# Substitutions in a nanobody against a DsrE family protein

The target was a DsrE family protein from Rhodospirillales.

Target sequence: MMRVMGITLADRSFERAHHAFVLAAGALALGREVVLFGGGLSVAALCRDWSSLDDVGLDQMFQSRGVAGFETLRSAIFELGGEVLACEAGMKASGLTQADLCPSVRICGVTTFLERTIDAQILSL

Starting nanobody, numbered sequentially along the chain: QLQLVESGGGLVQAGGSMRLSCAASRNIVFYPIGWHRQAPGKQRELVAKILGKRTSYADSVKGRFTISRDNTKNTVYLQMNSLKVEDTAVYYCAAKYIFTGDEYWGQGTQVTVSS

Predicted starting complex, target first:
């Protein structure tokens, strides 16, 4: 039995979000269940328009050097059935609503993440 | 480099069935893999895709085609039932590595559906 992987993000770093997506997509491809929680200002990484992240210019640089881009990794997570959660407090702090998020992202409190990840492997980026 | 080799194509009568195979030269766990087809004079189109346990299909083949994978054999299959003349095409297996986006293509296998 493979453990659930819980992944948390907390800030607007493009690079941290990108790496979290690498880990999430990899774990899902191995058959693990993944719960990805965007806490604090990291909810920006879960929006359709993610241009408010810090250092977004890295995305084009990554792709030019053979690293999968932000959208590519995010699409894989959704296609693989990753559970993607946006922190309600972070949404309020950022002035965002459900309409700003990618369609399959669910708004919830941190208690939902903690309940979903009892006994999970936890990664905090 | 990932190498892909398609097999199983040929001639079949309309209403018949056929199974295509795509043998990969290495483990395919981190590769979304799709079957594409190209009919004469038409653009190549995605027919079916598999990543992990999730599958998707073009509307034109839903209910008739089934994609599956056997990771122990590094092989992806396309089961094609209730074949129609318009399914006639060269079928290509393609894979994309999730961490780089690099794409790999097979040489294709001809499927011809006669009425």
């Amino acid at each position: 039995m493979m453990r659930v992987m819980g992944i948390t993000l907390a800030d607007r770093s493009f690079e941290r979000a990108h790496h979290a997506f690498v880990l999430a997509a990899g774990a899902l491809a191995l058959g693990r269940e993944v719960v990805l929680f965007g806490g604090g200002l990291s909810v920006a990484a879960l929006c359709r328009d993610w241009s408010s992240l810090d250092d977004v210019g890295l995305d084009q640089m990554f792709q030019s050097r053979g690293v999968a881009g932000f959208e590519t990794l995010r699409s894989a997570i959704f296609e693989l059935g990753g559970e993607v959660l946006a922190c309600e407090a972070g949404m309020k702090a950022s002035g965002l609503t459900q309409a700003d998020l990618c369609p399959s992202v669910r708004i919830c409190g941190v208690t939902t993440f903690l309940e979903r990840t009892i006994d999970a492997q936890i990664l905090s980026l | 480099q990932l190498q892909l080799v398609e097999s199983g194509g040929g001639l079949v009568q309309a209403g018949g069935s056929m199974r295509l195979s795509c043998a990969a030269s290495r483990n395919i766990v981190f590769y979304p893999i799709g079957w594409h087809r190209q009919a004469p004079g038409k653009q190549r189109e995605l027919v079916a895709k598999i990543l992990g346990k999730r599958t998707s299909y073009a509307d034109s083949v839903k209910g008739r085609f089934t994609i599956s994978r056997d990771n122990t054999k590094n092989t992806v299959y396309l089961q094609m039932n209730s074949l129609k003349v318009e399914d006639t095409a060269v079928y290509y297996c393609a894979a994309k590595y999730i961490f780089t986006g690099d794409e790999y293509w097979g040489q294709g296998t001809q499927v011809t559906v006669s009425s």

Nothing here was measured; every structure and every effect on binding is a prediction.

1. In models of the complex, the nanobody's Phe30 to Ile mutant bound less favorably than the starting design, which served as the first reference. In CDR1, Phe30 had rested against Gly26, Ala29 and Leu30 on a target helix. The mutant could not be placed reliably, but a flat ring plausibly covers the small glycine and alanine better than a branched side chain does.

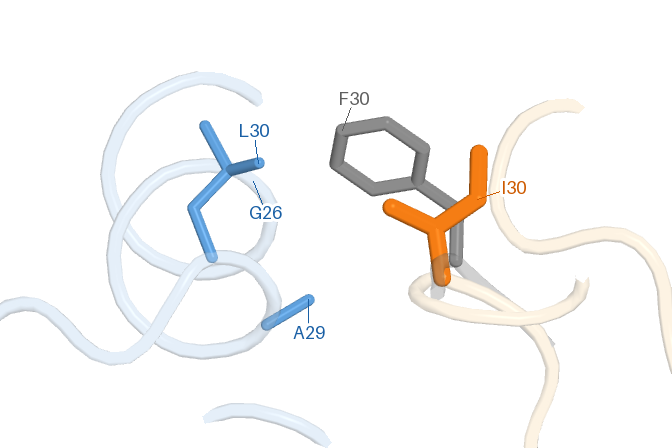
Phe30 to Ile, overlaid on the earlier design's pose, with the old side chain in gray, the new one in orange and target residues Gly26, Ala29 and Leu30 in blue. Dashes in these pictures mark polar contacts in a single prediction; the text goes by what most predictions agree on, which may be fewer bonds.

2. After Phe99 to Leu in CDR3, the nanobody was predicted to bind more loosely than the reference. Phe99 had contacted the target's Val22 and Gly26, while its backbone hydrogen-bonded to that of Ala68. No dependable pose emerged for leucine, though the result suggested that being hydrophobic was not enough here.

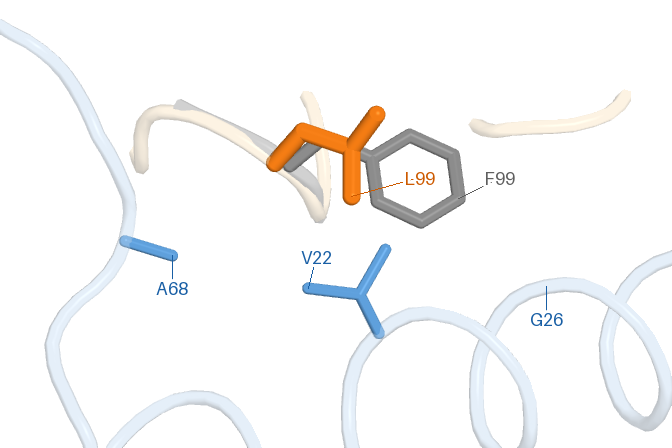
Phe99 to Leu, with target residues Val22, Gly26 and Ala68.

3. Against the target, the Phe99 to Thr form was predicted to perform worse than the reference. Its placement was also uncertain. Threonine is short and partly polar, and probably could not replace the ring against the target's Val22 and Gly26.

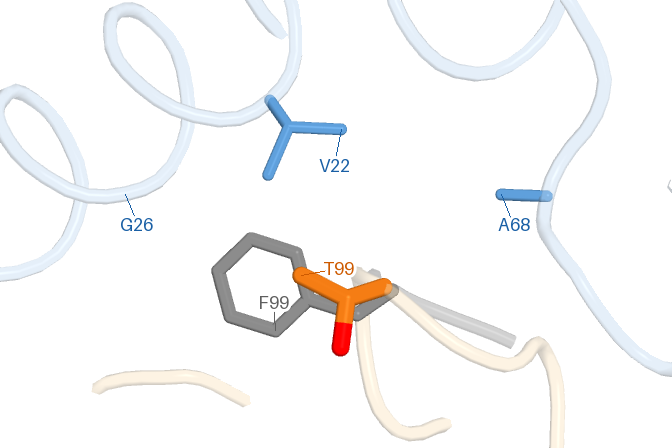
Phe99 to Thr, with target residues Val22, Gly26 and Ala68.

4. The Ile98 to Trp mutant bound less favorably than the reference in the modelled complex. Ile98, in CDR3, had leaned on the target's Ala25. Tryptophan may have been too bulky for that space, although there was no trustworthy pose to confirm it.

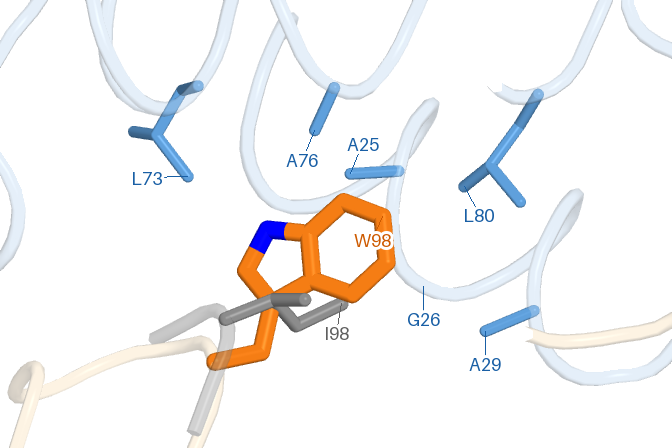
Ile98 to Trp, with target residues including Ala25, Ala29, Leu73 and Ala76.

5. After Gly52 to Met and Arg54 to Met, both in CDR2, the nanobody was expected to bind more loosely. Gly52 had only grazed the target's Leu80, whereas Arg54 had hydrogen-bonded to the backbone of Glu79 and Leu80 and lain against Leu80 and Gly81. The new contacts were unclear, and neither substitution could be blamed individually.

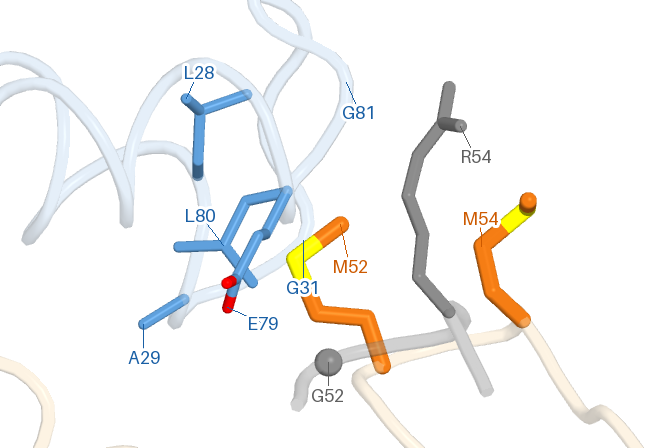
Gly52 to Met and Arg54 to Met, with target residues including Ala29, Glu79, Leu80 and Gly81.

6. The Leu51 to Lys form fared worse than the reference in the predictions. Leu51, in CDR2, had made a hydrophobic contact with the target's Leu80. The mutant had no reliable placement, but the cost of burying a charge against leucine would be a reasonable explanation.

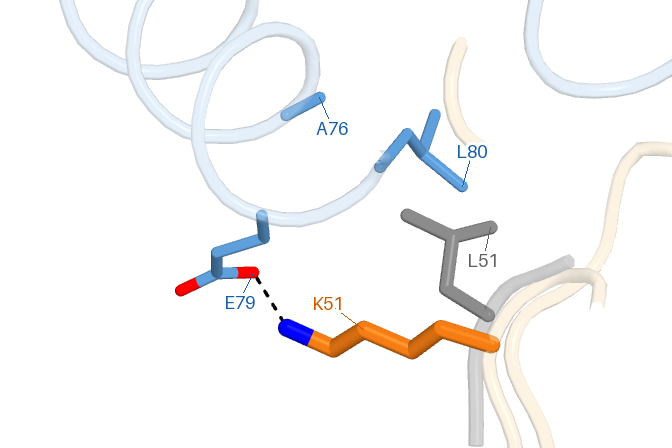
Leu51 to Lys, with target residues Ala76, Glu79 and Leu80.

7. When modelled with the target, the Arg54 to Asn mutant bound about as favorably as the reference. Asparagine sat against the target's Glu79 and kept a hydrogen bond to its backbone, but gave up arginine's contacts with Leu80 and Gly81. Those apparently mattered little, and the reference stayed unchanged.

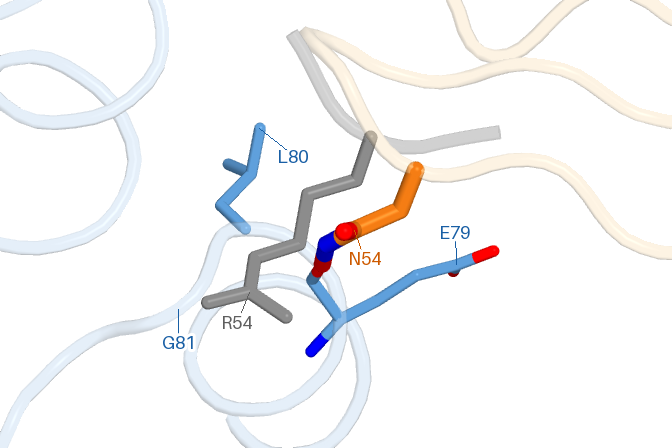
Arg54 to Asn, with target residues Glu79, Leu80 and Gly81.

8. After Arg54 to Gly, the nanobody was predicted to bind much as before. Removing the side chain erased both hydrogen bonds to the target's backbone and left only a faint contact with Glu79. Arg54 stayed but looked dispensable, hinting that the earlier double mutant had suffered from an added methionine more than from the missing arginine.

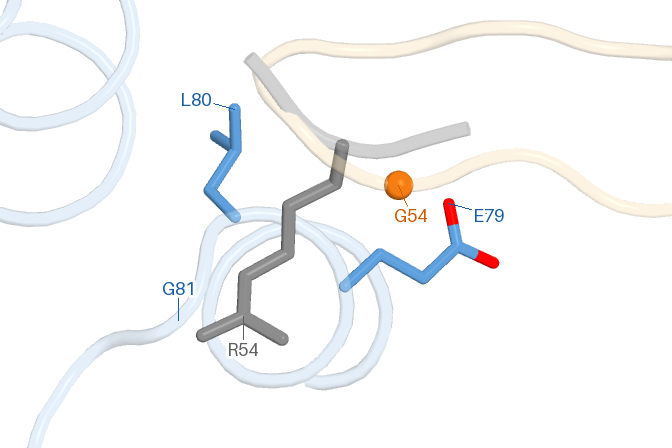
Arg54 to Gly, with target residues Glu79, Leu80 and Gly81.

9. The Gly101 to Thr form was predicted to perform far better than the reference, and replaced it. Gly101, in CDR3, had merely brushed the target's Ala68. Threonine settled against Gly66 in the same target loop and formed a backbone-to-backbone hydrogen bond with it. Meanwhile, the nanobody's Thr100 lost its close contact with Gly66, and Arg54 lost its hydrogen bond to Leu80. Glycine can make backbone bonds too, so threonine may have helped by holding CDR3 in a suitable shape while adding contact surface.

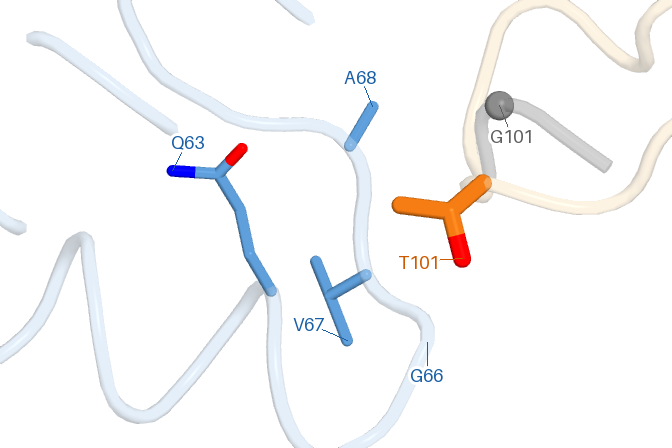
Gly101 to Thr, with target residues Gln63, Gly66, Val67 and Ala68.

10. In the computed complex, the mutant combining Ile33 to Val and Leu51 to Ile bound more favorably than the Thr101 reference, and both substitutions were carried forward. Position 33, in CDR1, had no consistent target contact before or after. Leu51 had by now been resting on the target's Ala76 and Leu80, and isoleucine kept both while adding Glu79. Its different branching may have suited that helix, but an indirect contribution from Val33 could not be excluded.

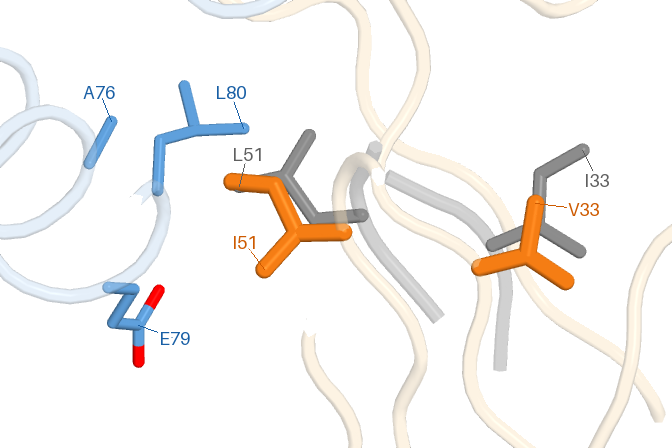
Leu51 to Ile and Ile33 to Val, with target residues Ala76, Glu79 and Leu80.

11. After Ile98 to Leu, the nanobody was predicted to bind tighter, and this became the reference. Isoleucine's firm contact with the target's Ala25 gave way to light touches on Ala25, Ala29, Ala68, Leu73 and Ala76. These contacts did not clearly explain the gain, though leucine may have fitted between the two target helices with less strain.

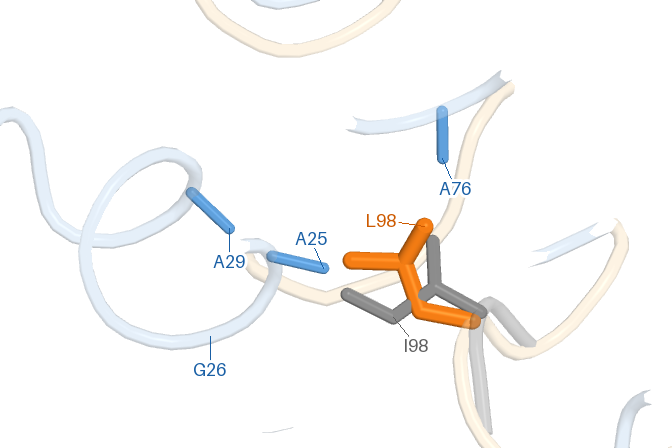
Ile98 to Leu, with target residues Ala25, Gly26, Ala29 and Ala76.

12. The form carrying Arg54 to Lys and Tyr97 to Ser performed on a par with the reference in the predictions. Lysine, also long and positively charged, lay against the target's Leu80 as arginine had. Position 97, in CDR3, made no lasting target contact either way. Neither substitution was kept.

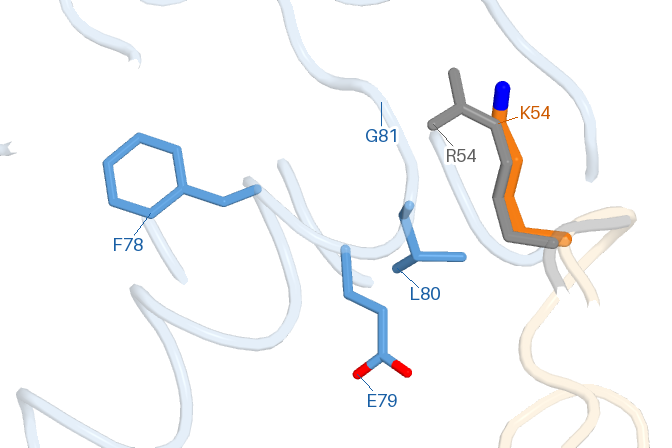
Arg54 to Lys, with target residues Phe78, Glu79, Leu80 and Gly81.

13. Modelled alone, the Arg54 to Lys mutant bound about as favorably as the reference and was not adopted. The contact with the target's Leu80 again survived. Together with asparagine and glycine, this suggested that the position needed neither a particular length nor a charge.

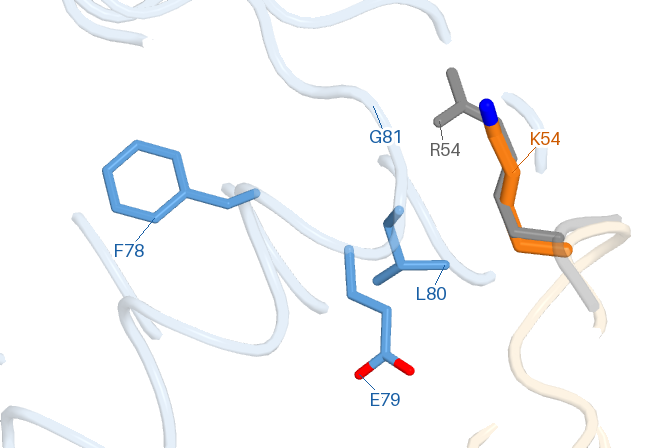
Arg54 to Lys, with target residues Phe78 through Gly81.

14. After Phe99 to Tyr, the nanobody was expected to bind more loosely than the reference. Tyrosine kept the Val22 contact and the backbone bond with Ala68, shifted its packing from Gly26 to Leu73, and added hydrogen bonds to the target's backbone at Val22 and Gly26. The nanobody's Leu98 also gained a firmer contact with the target's Ala25. The extra contacts did not account for the decline; perhaps stripping water from the hydroxyl cost more than its bonds repaid.

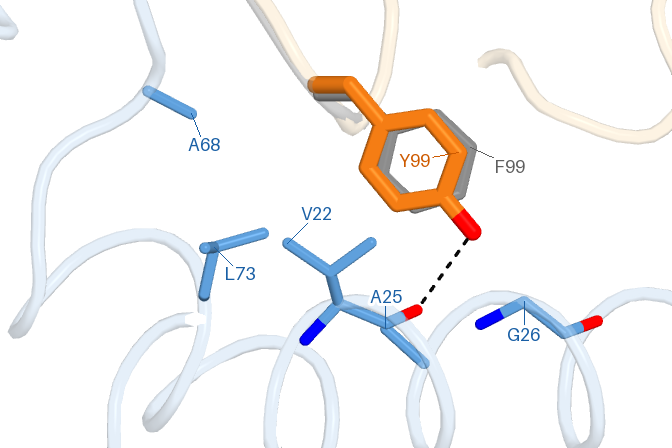
Phe99 to Tyr, with target residues Val22, Ala25, Gly26, Ala68 and Leu73.

15. Against the target, the Tyr97 to Ser form was computed to perform about as well as the reference. Neither side chain engaged the target consistently, which probably explained why losing a whole ring mattered so little. Tyr97 was retained.

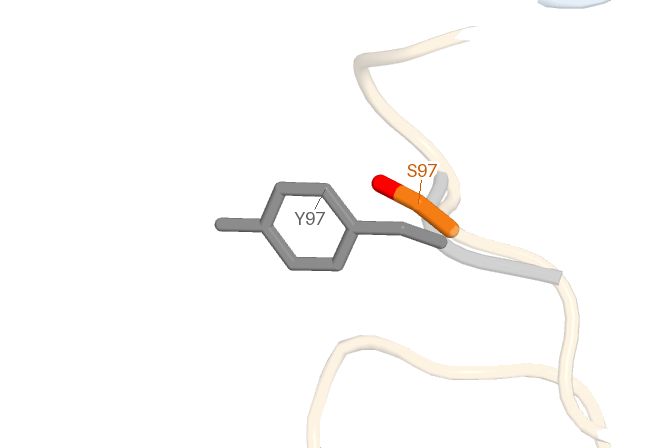
Tyr97 to Ser, with no target residue near enough to be drawn.

16. In models of the complex, the Thr100 to Ser mutant bound roughly as favorably as the reference. Both residues only skimmed the target's Gly66, Val67 and Ala68, so threonine's extra methyl group seemed to contribute little. The reference kept Thr100.

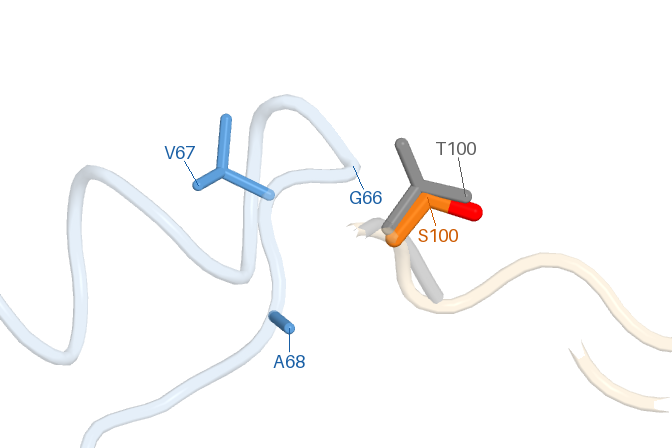
Thr100 to Ser, with target residues Gly66, Val67 and Ala68.

17. After Leu98 to Phe, the nanobody was predicted to bind more loosely than the reference. The ring pressed on the target's Ala29, Ala76 and Leu80, replacing leucine's scattered light touches. Closer contact thus brought no benefit. As with tryptophan, an aromatic side chain may have been too large or rigid for this spot.

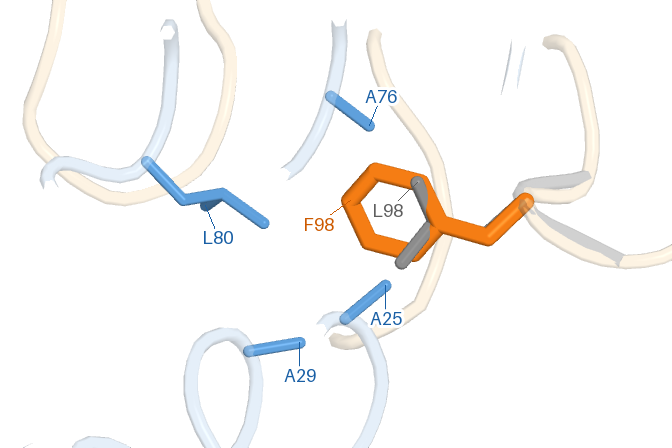
Leu98 to Phe, with target residues Ala25, Ala29, Ala76 and Leu80.

The best design overall was mutant 11, carrying Ile33 to Val, Leu51 to Ile, Ile98 to Leu and Gly101 to Thr. It was predicted to perform far better than the starting nanobody, with moderate confidence in its modelled interface.

Final sequence: QLQLVESGGGLVQAGGSMRLSCAASRNIVFYPVGWHRQAPGKQRELVAKIIGKRTSYADSVKGRFTISRDNTKNTVYLQMNSLKVEDTAVYYCAAKYLFTTDEYWGQGTQVTVSS

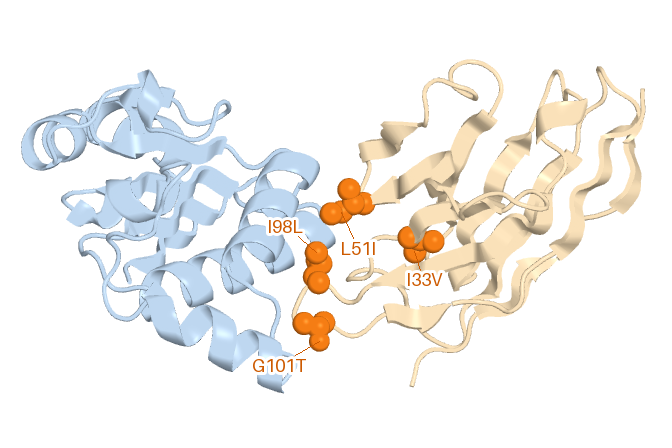
The whole final complex, with the target in pale blue, the nanobody in pale orange and the side chains that differ from the start as orange spheres.

For this target, the predictions favored a binder that covered two largely hydrophobic helical stretches and paired its backbone with the nearby loop. On one helix, that meant Phe30 against the target's Gly26, Ala29 and Leu30, and Phe99 against Val22 and Gly26. On the other, it meant an aliphatic residue at 51 against Ala76, Glu79 and Leu80, with isoleucine doing best when accompanied by Val33. Leucine was preferred at 98, between the helices.

At the target loop, Phe99 and Thr101 supplied backbone hydrogen bonds to Ala68 and Gly66, respectively, and threonine in place of Gly101 gave the largest predicted gain. The binder's Val29 also contacted Leu30, and its Lys49 formed a salt bridge with Glu79, but neither was varied.

The predictions argued against isoleucine at 30, lysine at 51, methionines at 52 and 54 together, aromatic rings at 98, and leucine, threonine or tyrosine at 99. Positions 54, 97 and 100 tolerated the single substitutions tried but gained nothing from them. Overall, the predictions appeared to favor a well-fitting shape over simply adding contacts.